Shaping a minibinder for a GntR family regulator

A surface that mixes oily and charged side chains poses a chemical problem: a partner must cover the hydrocarbon without stranding a charge away from water. The target here, a GntR family transcriptional regulator from Actinomycetes, presents such a surface, built mostly from helices.

Target sequence: MMEAEWGPGDLRPRSVAGEVAILLEREIRSGRFGPGERLPSERELATRLGVSRTSVRDAMQELTLKGLIDRRPGRGTVVVEHASPLEESLLSTMGAPERSLREVTDLRRAIEAAVAERAALRATKTDLASLAACLDRAHDRLPADESLRLDEEFHLLVARATQNPLLVTLVETTAEWLVDVRRRSHLTRAGRRASIAGHRDVLDAIAAGDTAAARLAMVAHVAEISQVIRAQGH

The starting binder has 79 residues and three helices: DDDFEILAELFRELKPYFRRRANSSNPRFRELLEVFEEIFEELEEERRKGGNDDSSDRLFELLIAALLRFLRPFKEELQ

Computed backbone of the complex, before any changes:
Amino acid sequence: MMEAEWGPGDLRPRSVAGEVAILLEREIRSGRFGPGERLPSERELATRLGVSRTSVRDAMQELTLKGLIDRRPGRGTVVVEHASPLEESLLSTMGAPERSLREVTDLRRAIEAAVAERAALRATKTDLASLAACLDRAHDRLPADESLRLDEEFHLLVARATQNPLLVTLVETTAEWLVDVRRRSHLTRAGRRASIAGHRDVLDAIAAGDTAAARLAMVAHVAEISQVIRAQGH
Amino acid sequence: DDDFEILAELFRELKPYFRRRANSSNPRFRELLEVFEEIFEELEEERRKGGNDDSSDRLFELLIAALLRFLRPFKEELQ
Repeated sequence: MMEAEWGPGDLRPRSVAGEVAILLEREIRSGRFGPGERLPSERELATRLGVSRTSVRDAMQELTLKGLIDRRPGRGTVVVEHASPLEESLLSTMGAPERSLREVTDLRRAIEAAVAERAALRATKTDLASLAACLDRAHDRLPADESLRLDEEFHLLVARATQNPLLVTLVETTAEWLVDVRRRSHLTRAGRRASIAGHRDVLDAIAAGDTAAARLAMVAHVAEISQVIRAQGH
Repeated sequence: DDDFEILAELFRELKPYFRRRANSSNPRFRELLEVFEEIFEELEEERRKGGNDDSSDRLFELLIAALLRFLRPFKEELQ
């Protein structure tokens, strides 16, 4: 049996809402409230726990932000239904701290090329102006963190140009998996230069409304970034 | 030993289910499914060309997990 390194005295002072959130999270993880099960109302929880309704509301907001509970129209607040054991294992893999350059490159290519293709179909003049403005701010002498931020913005704007919020969410969600490799490509001027050149090719294809060219430009962009990173000895 | 084939079969079994939800008049969801179908087809082709690669199997796992996360909001329609 492993003894914890901490005890009750190791906890920093918490708000009442923080204590309620911890308790409810434990009840969810233990299965007392199972996946898909309705939680008691805010009023009922406040009464049962002897705390204010405001404290319960704040606690439930924290659990919502953590993805443990969800408000459903007509059903109140429910415990989020987690995937099967296979899905749970796969989601755990997605949270792994490091991903190989190959995995990241393959993922970027598969997702971003399909997204760029659809952006070329539906980009508005406003979308094109936003992409151009974002690219105009990028140059190879920017600090690496600013260059990375503009790279992230460019890819998000491409997703927005599809006019499909679900594709924006796909790009946002998968961007978390890519951050370490993307950061490496912006550590050098060569990487920042390659990024800017690739983005210009993608923007030009999207502006032309050429779906095949947009897909190919994004494929080429991702491939060039991968080669630049390999040249750095990674 | 062939995790790729297991995952590819899982996607093919789920496809008719997703198509029924796409008929719920949600064109944005239909497009998301089309994107996933294109991605899975591309990865299957890459695997056939490059042989059995653990990296390809892992990417397939991640994409299935991502797809299932997008299905979670539609669970009420599944009943």

Every structure and outcome below comes from a model that predicts structures, and no binding was measured. Each step swaps binder residues in the working design, the best so far, and is compared with it.

Step 1. What do R28L in helix 2 and E61I in helix 3 do?

Prediction: The pair is advantageous, and both swaps carry forward. L28 loses arginine's contact with target P165 but keeps the hydrogen bond to target N164, which uses the backbone. Position 61 moves from target L90 to M94, an oily neighbor that plausibly suits isoleucine. Either swap could be responsible.

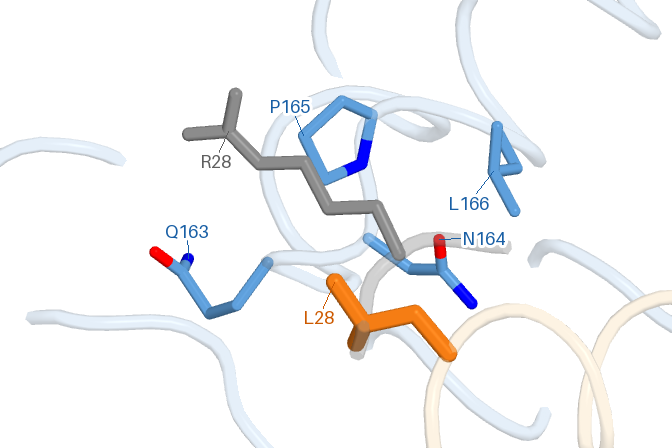
R28L near target N164 and P165, with the old side chain gray, the new one orange and target residues blue. Each close-up shows one of several predicted models, with close polar atoms joined by dashes; the discussion ignores those that don't recur across predictions.

Step 2. How does F60Y, in helix 3, fare?

Prediction: This swap is advantageous and joins the working design. F60 has no steady contact, whereas Y60, in a shifted pose, lies against target R102, E103 and D106 and hydrogen-bonds to R102 and D106. The added hydroxyl probably lets the ring engage this charged patch.

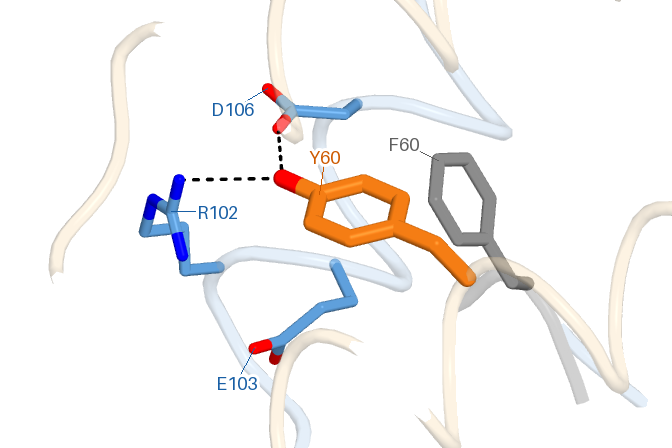
F60Y with target R102, E103 and D106.

Step 3. What follows from F74M, in the loop after helix 3?

Prediction: The change is damaging. Both side chains touch target L166, but the pose moves and binder S56 loses its hydrogen bonds to target R102 and E103. A rigid ring may brace this end better than flexible methionine.

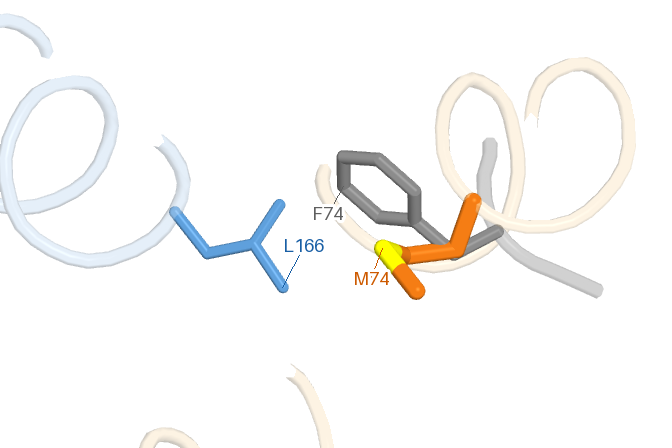
F74M beside target L166, with the old binder overlaid on the new pose.

Step 4. What if I61E restores the starting glutamate?

Prediction: Reverting is damaging. I61 has no steady contact by now, while E61 rests on target L90, and binder S56 and Y60 lose their hydrogen bonds to target R102. A charge probably sits poorly against leucine, which suggests that E61I contributed in step 1.

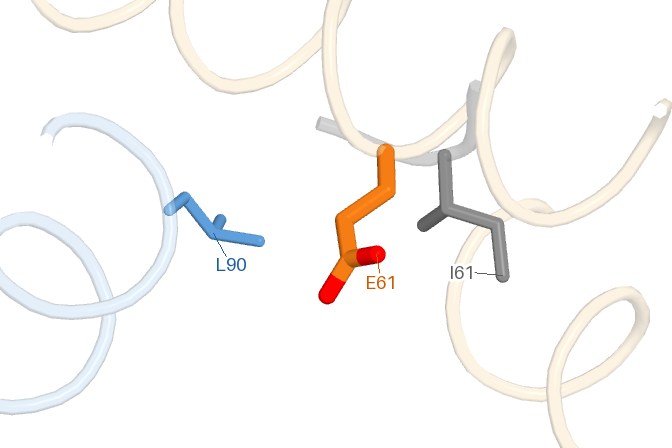
I61E beside target L90.

Step 5. How do D3L in helix 1 and E76R in the terminal loop fare?

Prediction: Together they are damaging. Position 3 has no steady contact either way. R76, unlike the glutamate, reaches the target, forming a salt bridge with its D70 but approaching its like-charged R72. Repulsion, or the accompanying shift in pose, may outweigh the new bridge.

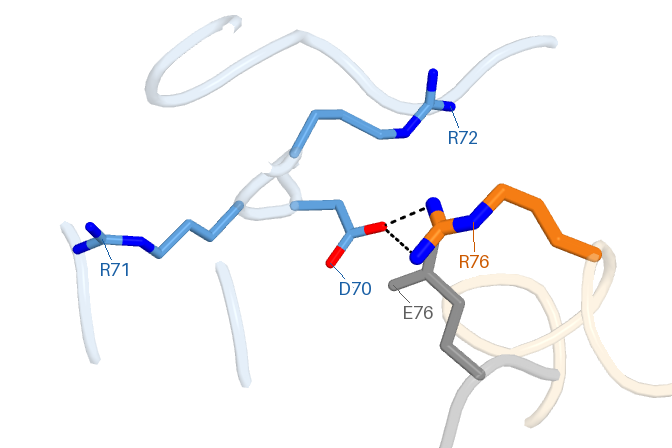
E76R near target D70, R71 and R72, with the old binder overlaid on the new pose.

Step 6. What comes of E31T in helix 2 with L59Q in helix 3?

Prediction: Severe damage results, and the model cannot place the binder reliably. E31 normally forms salt bridges with target R118 and R122 and a hydrogen bond with N164, while L59 lies against target T93, S100 and E103. Threonine lacks glutamate's charge and reach, and glutamine makes a nonpolar side chain polar, so either could be the cause.

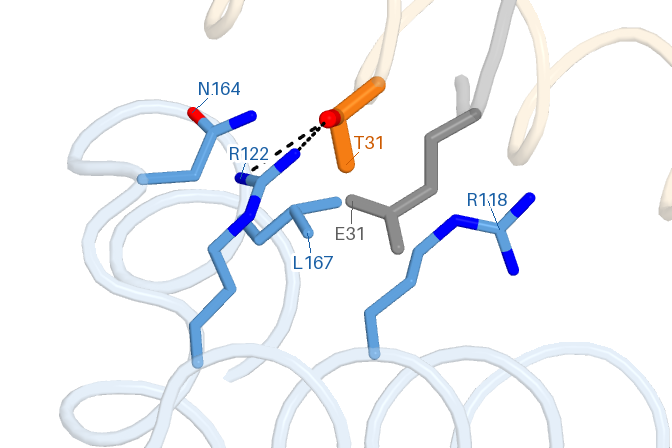
E31T with target R118, R122, N164 and L167.

Step 7. What is the effect of L32H, in helix 2?

Prediction: This single swap is highly damaging, leaving no dependable binding arrangement. L32 nestles against target L166, and histidine's polar ring probably fits that leucine-rich patch poorly in both shape and chemistry.

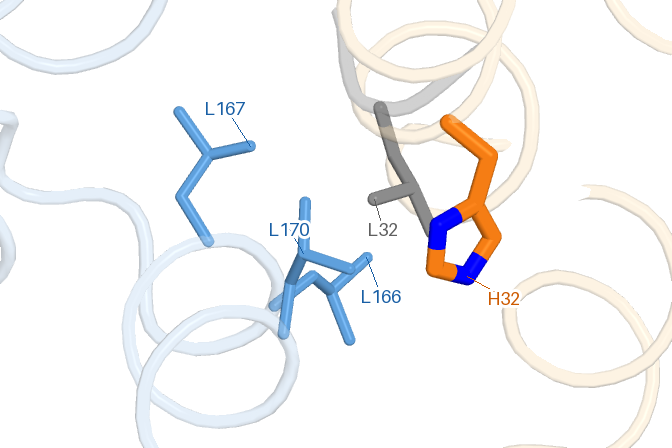
L32H near target L166, L167 and L170, with the variant overlaid on the earlier pose.

Step 8. What do S56T and F70W, both in helix 3, bring?

Prediction: The combination is damaging. T56 keeps serine's hydrogen bond to target R102 but loses the one to E103. W70 still touches target T169 and L170 but, unlike phenylalanine, misses T173. The pose shifts, perhaps because one or both larger side chains need more room.

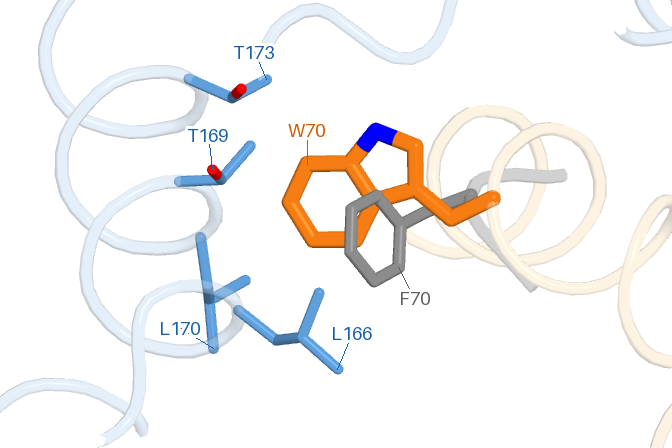
F70W near target T169, L170 and T173, with the old binder overlaid on the new pose.

Step 9. What about D57H with L63M, both in helix 3?

Prediction: These swaps are advantageous, and the working design takes both. Position 57 has no steady contact before or after. M63 keeps leucine's contacts with target E103 and L107 but gives up L90 and M94, while binder R58 gains a hydrogen bond to target T93. The contacts do not clearly explain the gain or assign it to either swap.

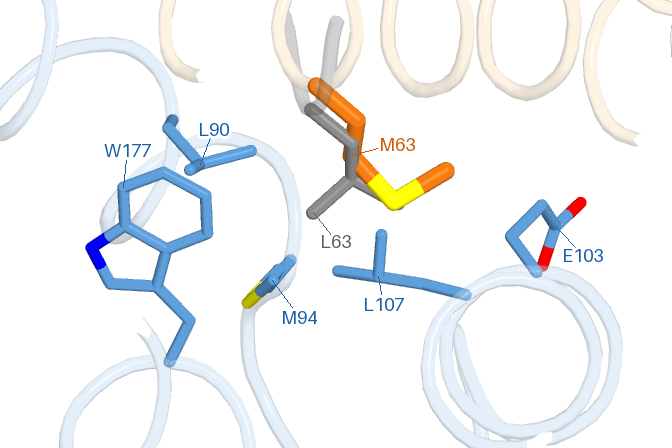
L63M with target L90, M94, E103, L107 and W177.

Step 10. How do L32V and G50R, both in helix 2, turn out?

Prediction: The pair is strongly damaging. V32 keeps target L166 and adds L167, while R50 finds no steady partner where glycine grazed target R102. The pose shifts and several helix 3 contacts disappear. Valine's shorter, branched shape may seat the helix differently, or R50 may repel target R102.

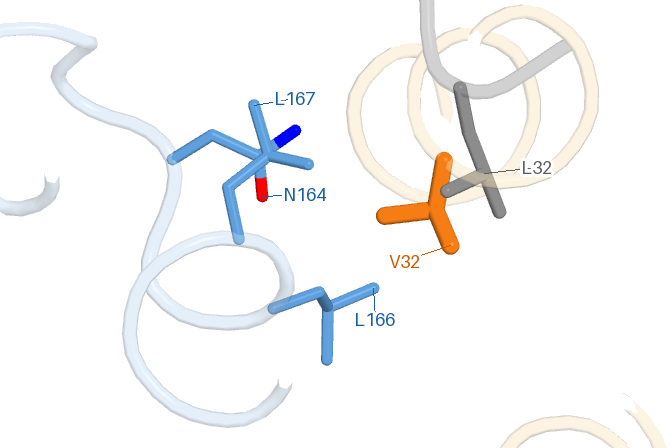
L32V with target N164, L166 and L167.

Step 11. What happens with E42I in helix 2 and A65L in helix 3?

Prediction: Their joint effect is damaging. I42 still touches target A110 but cannot make glutamate's salt bridges to R109 and R215. L65 trades alanine's contact with target L86 for E87, L90 and L91, and the pose moves. The extra packing apparently fails to repay the lost charge pairing, or itself displaces the binder.

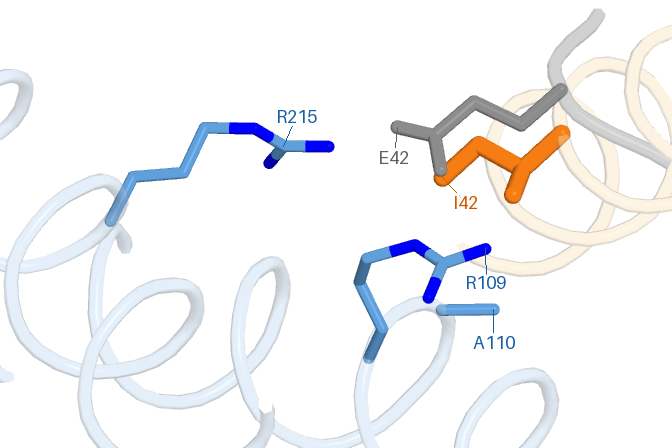
E42I with target R109, A110 and R215.

Step 12. What do R72K and P73Y, where helix 3 ends, do?

Prediction: They prove damaging. Neither position contacts the target steadily before or after, yet the pose shifts and binder S56 loses its hydrogen bonds to target R102 and E103. Local contacts offer no explanation, although replacing proline could alter the loop's shape.

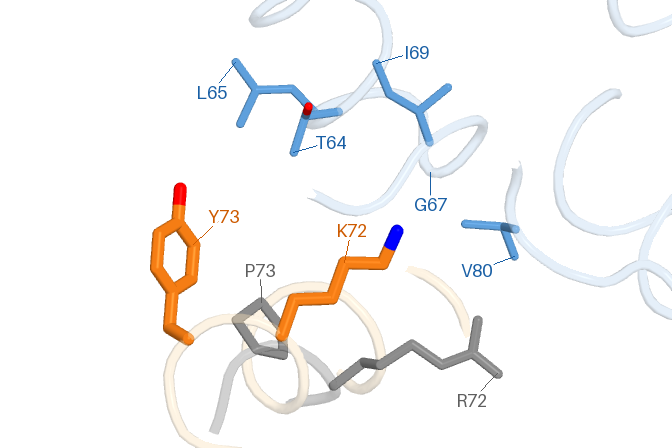
R72K and P73Y near target T64, L65 and V80, with the old binder overlaid on the new pose.

Step 13. How do I6R in helix 1 and F70E in helix 3 fare?

Prediction: The damage is large. I6 only brushes target L86, and R6 has no steady partner. E70 abandons the ring's seat on target T169, L170 and T173 for a salt bridge with target R72, in a shifted pose. Losing that packing is a likely cost, though I6R may contribute.

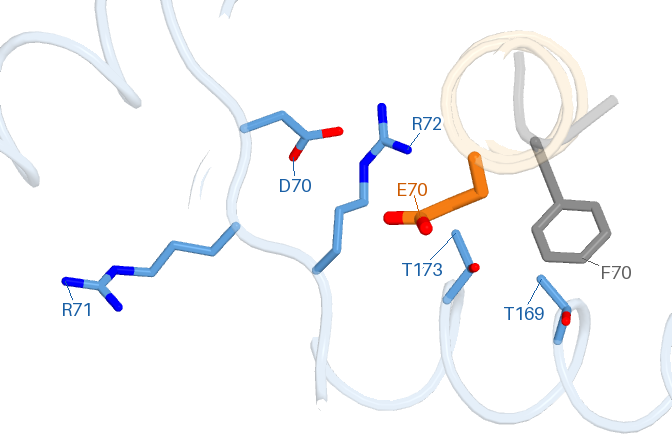
F70E near target R72, T169 and T173, with the old binder overlaid on the new pose.

Step 14. What results from E31M in helix 2 with F70W in helix 3?

Prediction: This pairing is severely damaging, and the binder's placement becomes uncertain. Methionine cannot reproduce E31's salt bridge to target R122, and tryptophan enlarges the ring seated on target T169, L170 and T173. F70W appears with milder harm in step 8, which points toward E31M without isolating it.

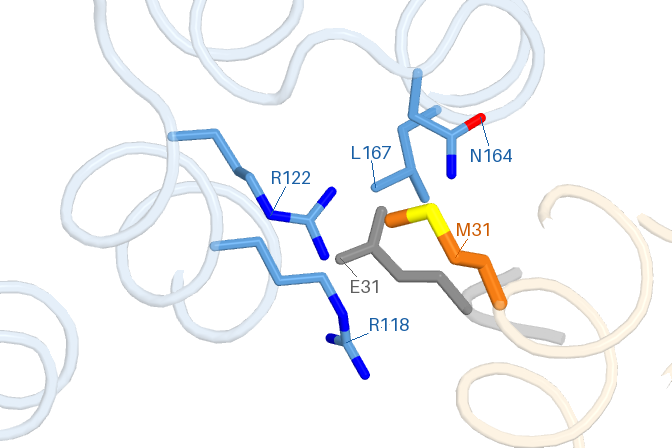
E31M with target R118, R122, N164 and L167.

Step 15. What follows from E31K in helix 2 with L67H in helix 3?

Prediction: Heavy damage follows, with no trustworthy pose. Lysine would put a positive charge where glutamate meets target R118 and R122, and histidine replaces a leucine resting on target W177. Charge repulsion and poorer packing are both plausible causes.

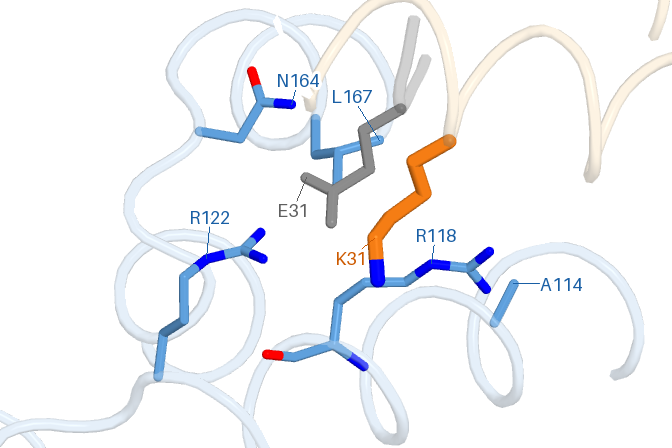
E31K near target R118, R122 and N164, with the variant overlaid on the earlier pose.

The best design overall comes from step 9 and carries R28L, D57H, F60Y, E61I and L63M. It is predicted to be far better than the start, with a confidently modelled interface.

Final sequence: DDDFEILAELFRELKPYFRRRANSSNPLFRELLEVFEEIFEELEEERRKGGNDDSSHRLYILMIAALLRFLRPFKEELQ

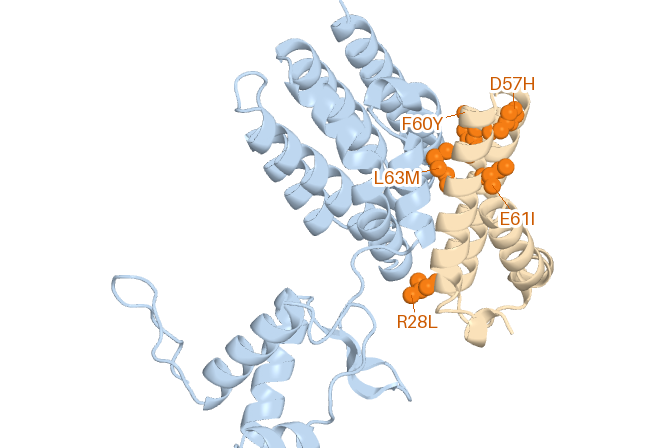
The whole final complex, with the target pale blue, the binder pale orange and side chains that differ from the start as orange spheres.

For this target, the predictions favor nonpolar packing bordered by well-matched polar groups. Binder L32 and F74 cover target L166, F70 sits on target T169, L170 and T173, and L67 meets target W177. Binder L59 and M63 add packing near target M94 and L107, respectively, and isoleucine is preferred to glutamate at 61.

On the polar side, the predictions favor tyrosine at binder position 60, hydrogen-bonding to target D106, with S56 engaging target R102 and E103. They also favor keeping binder E31 and E42 opposite the target's arginines, although those glutamates are only ever changed alongside other residues.

The clearest swaps to avoid, each tested alone, are L32H, F74M and I61E. Paired swaps also caution against replacing F70 or adding a salt bridge at the expense of existing packing.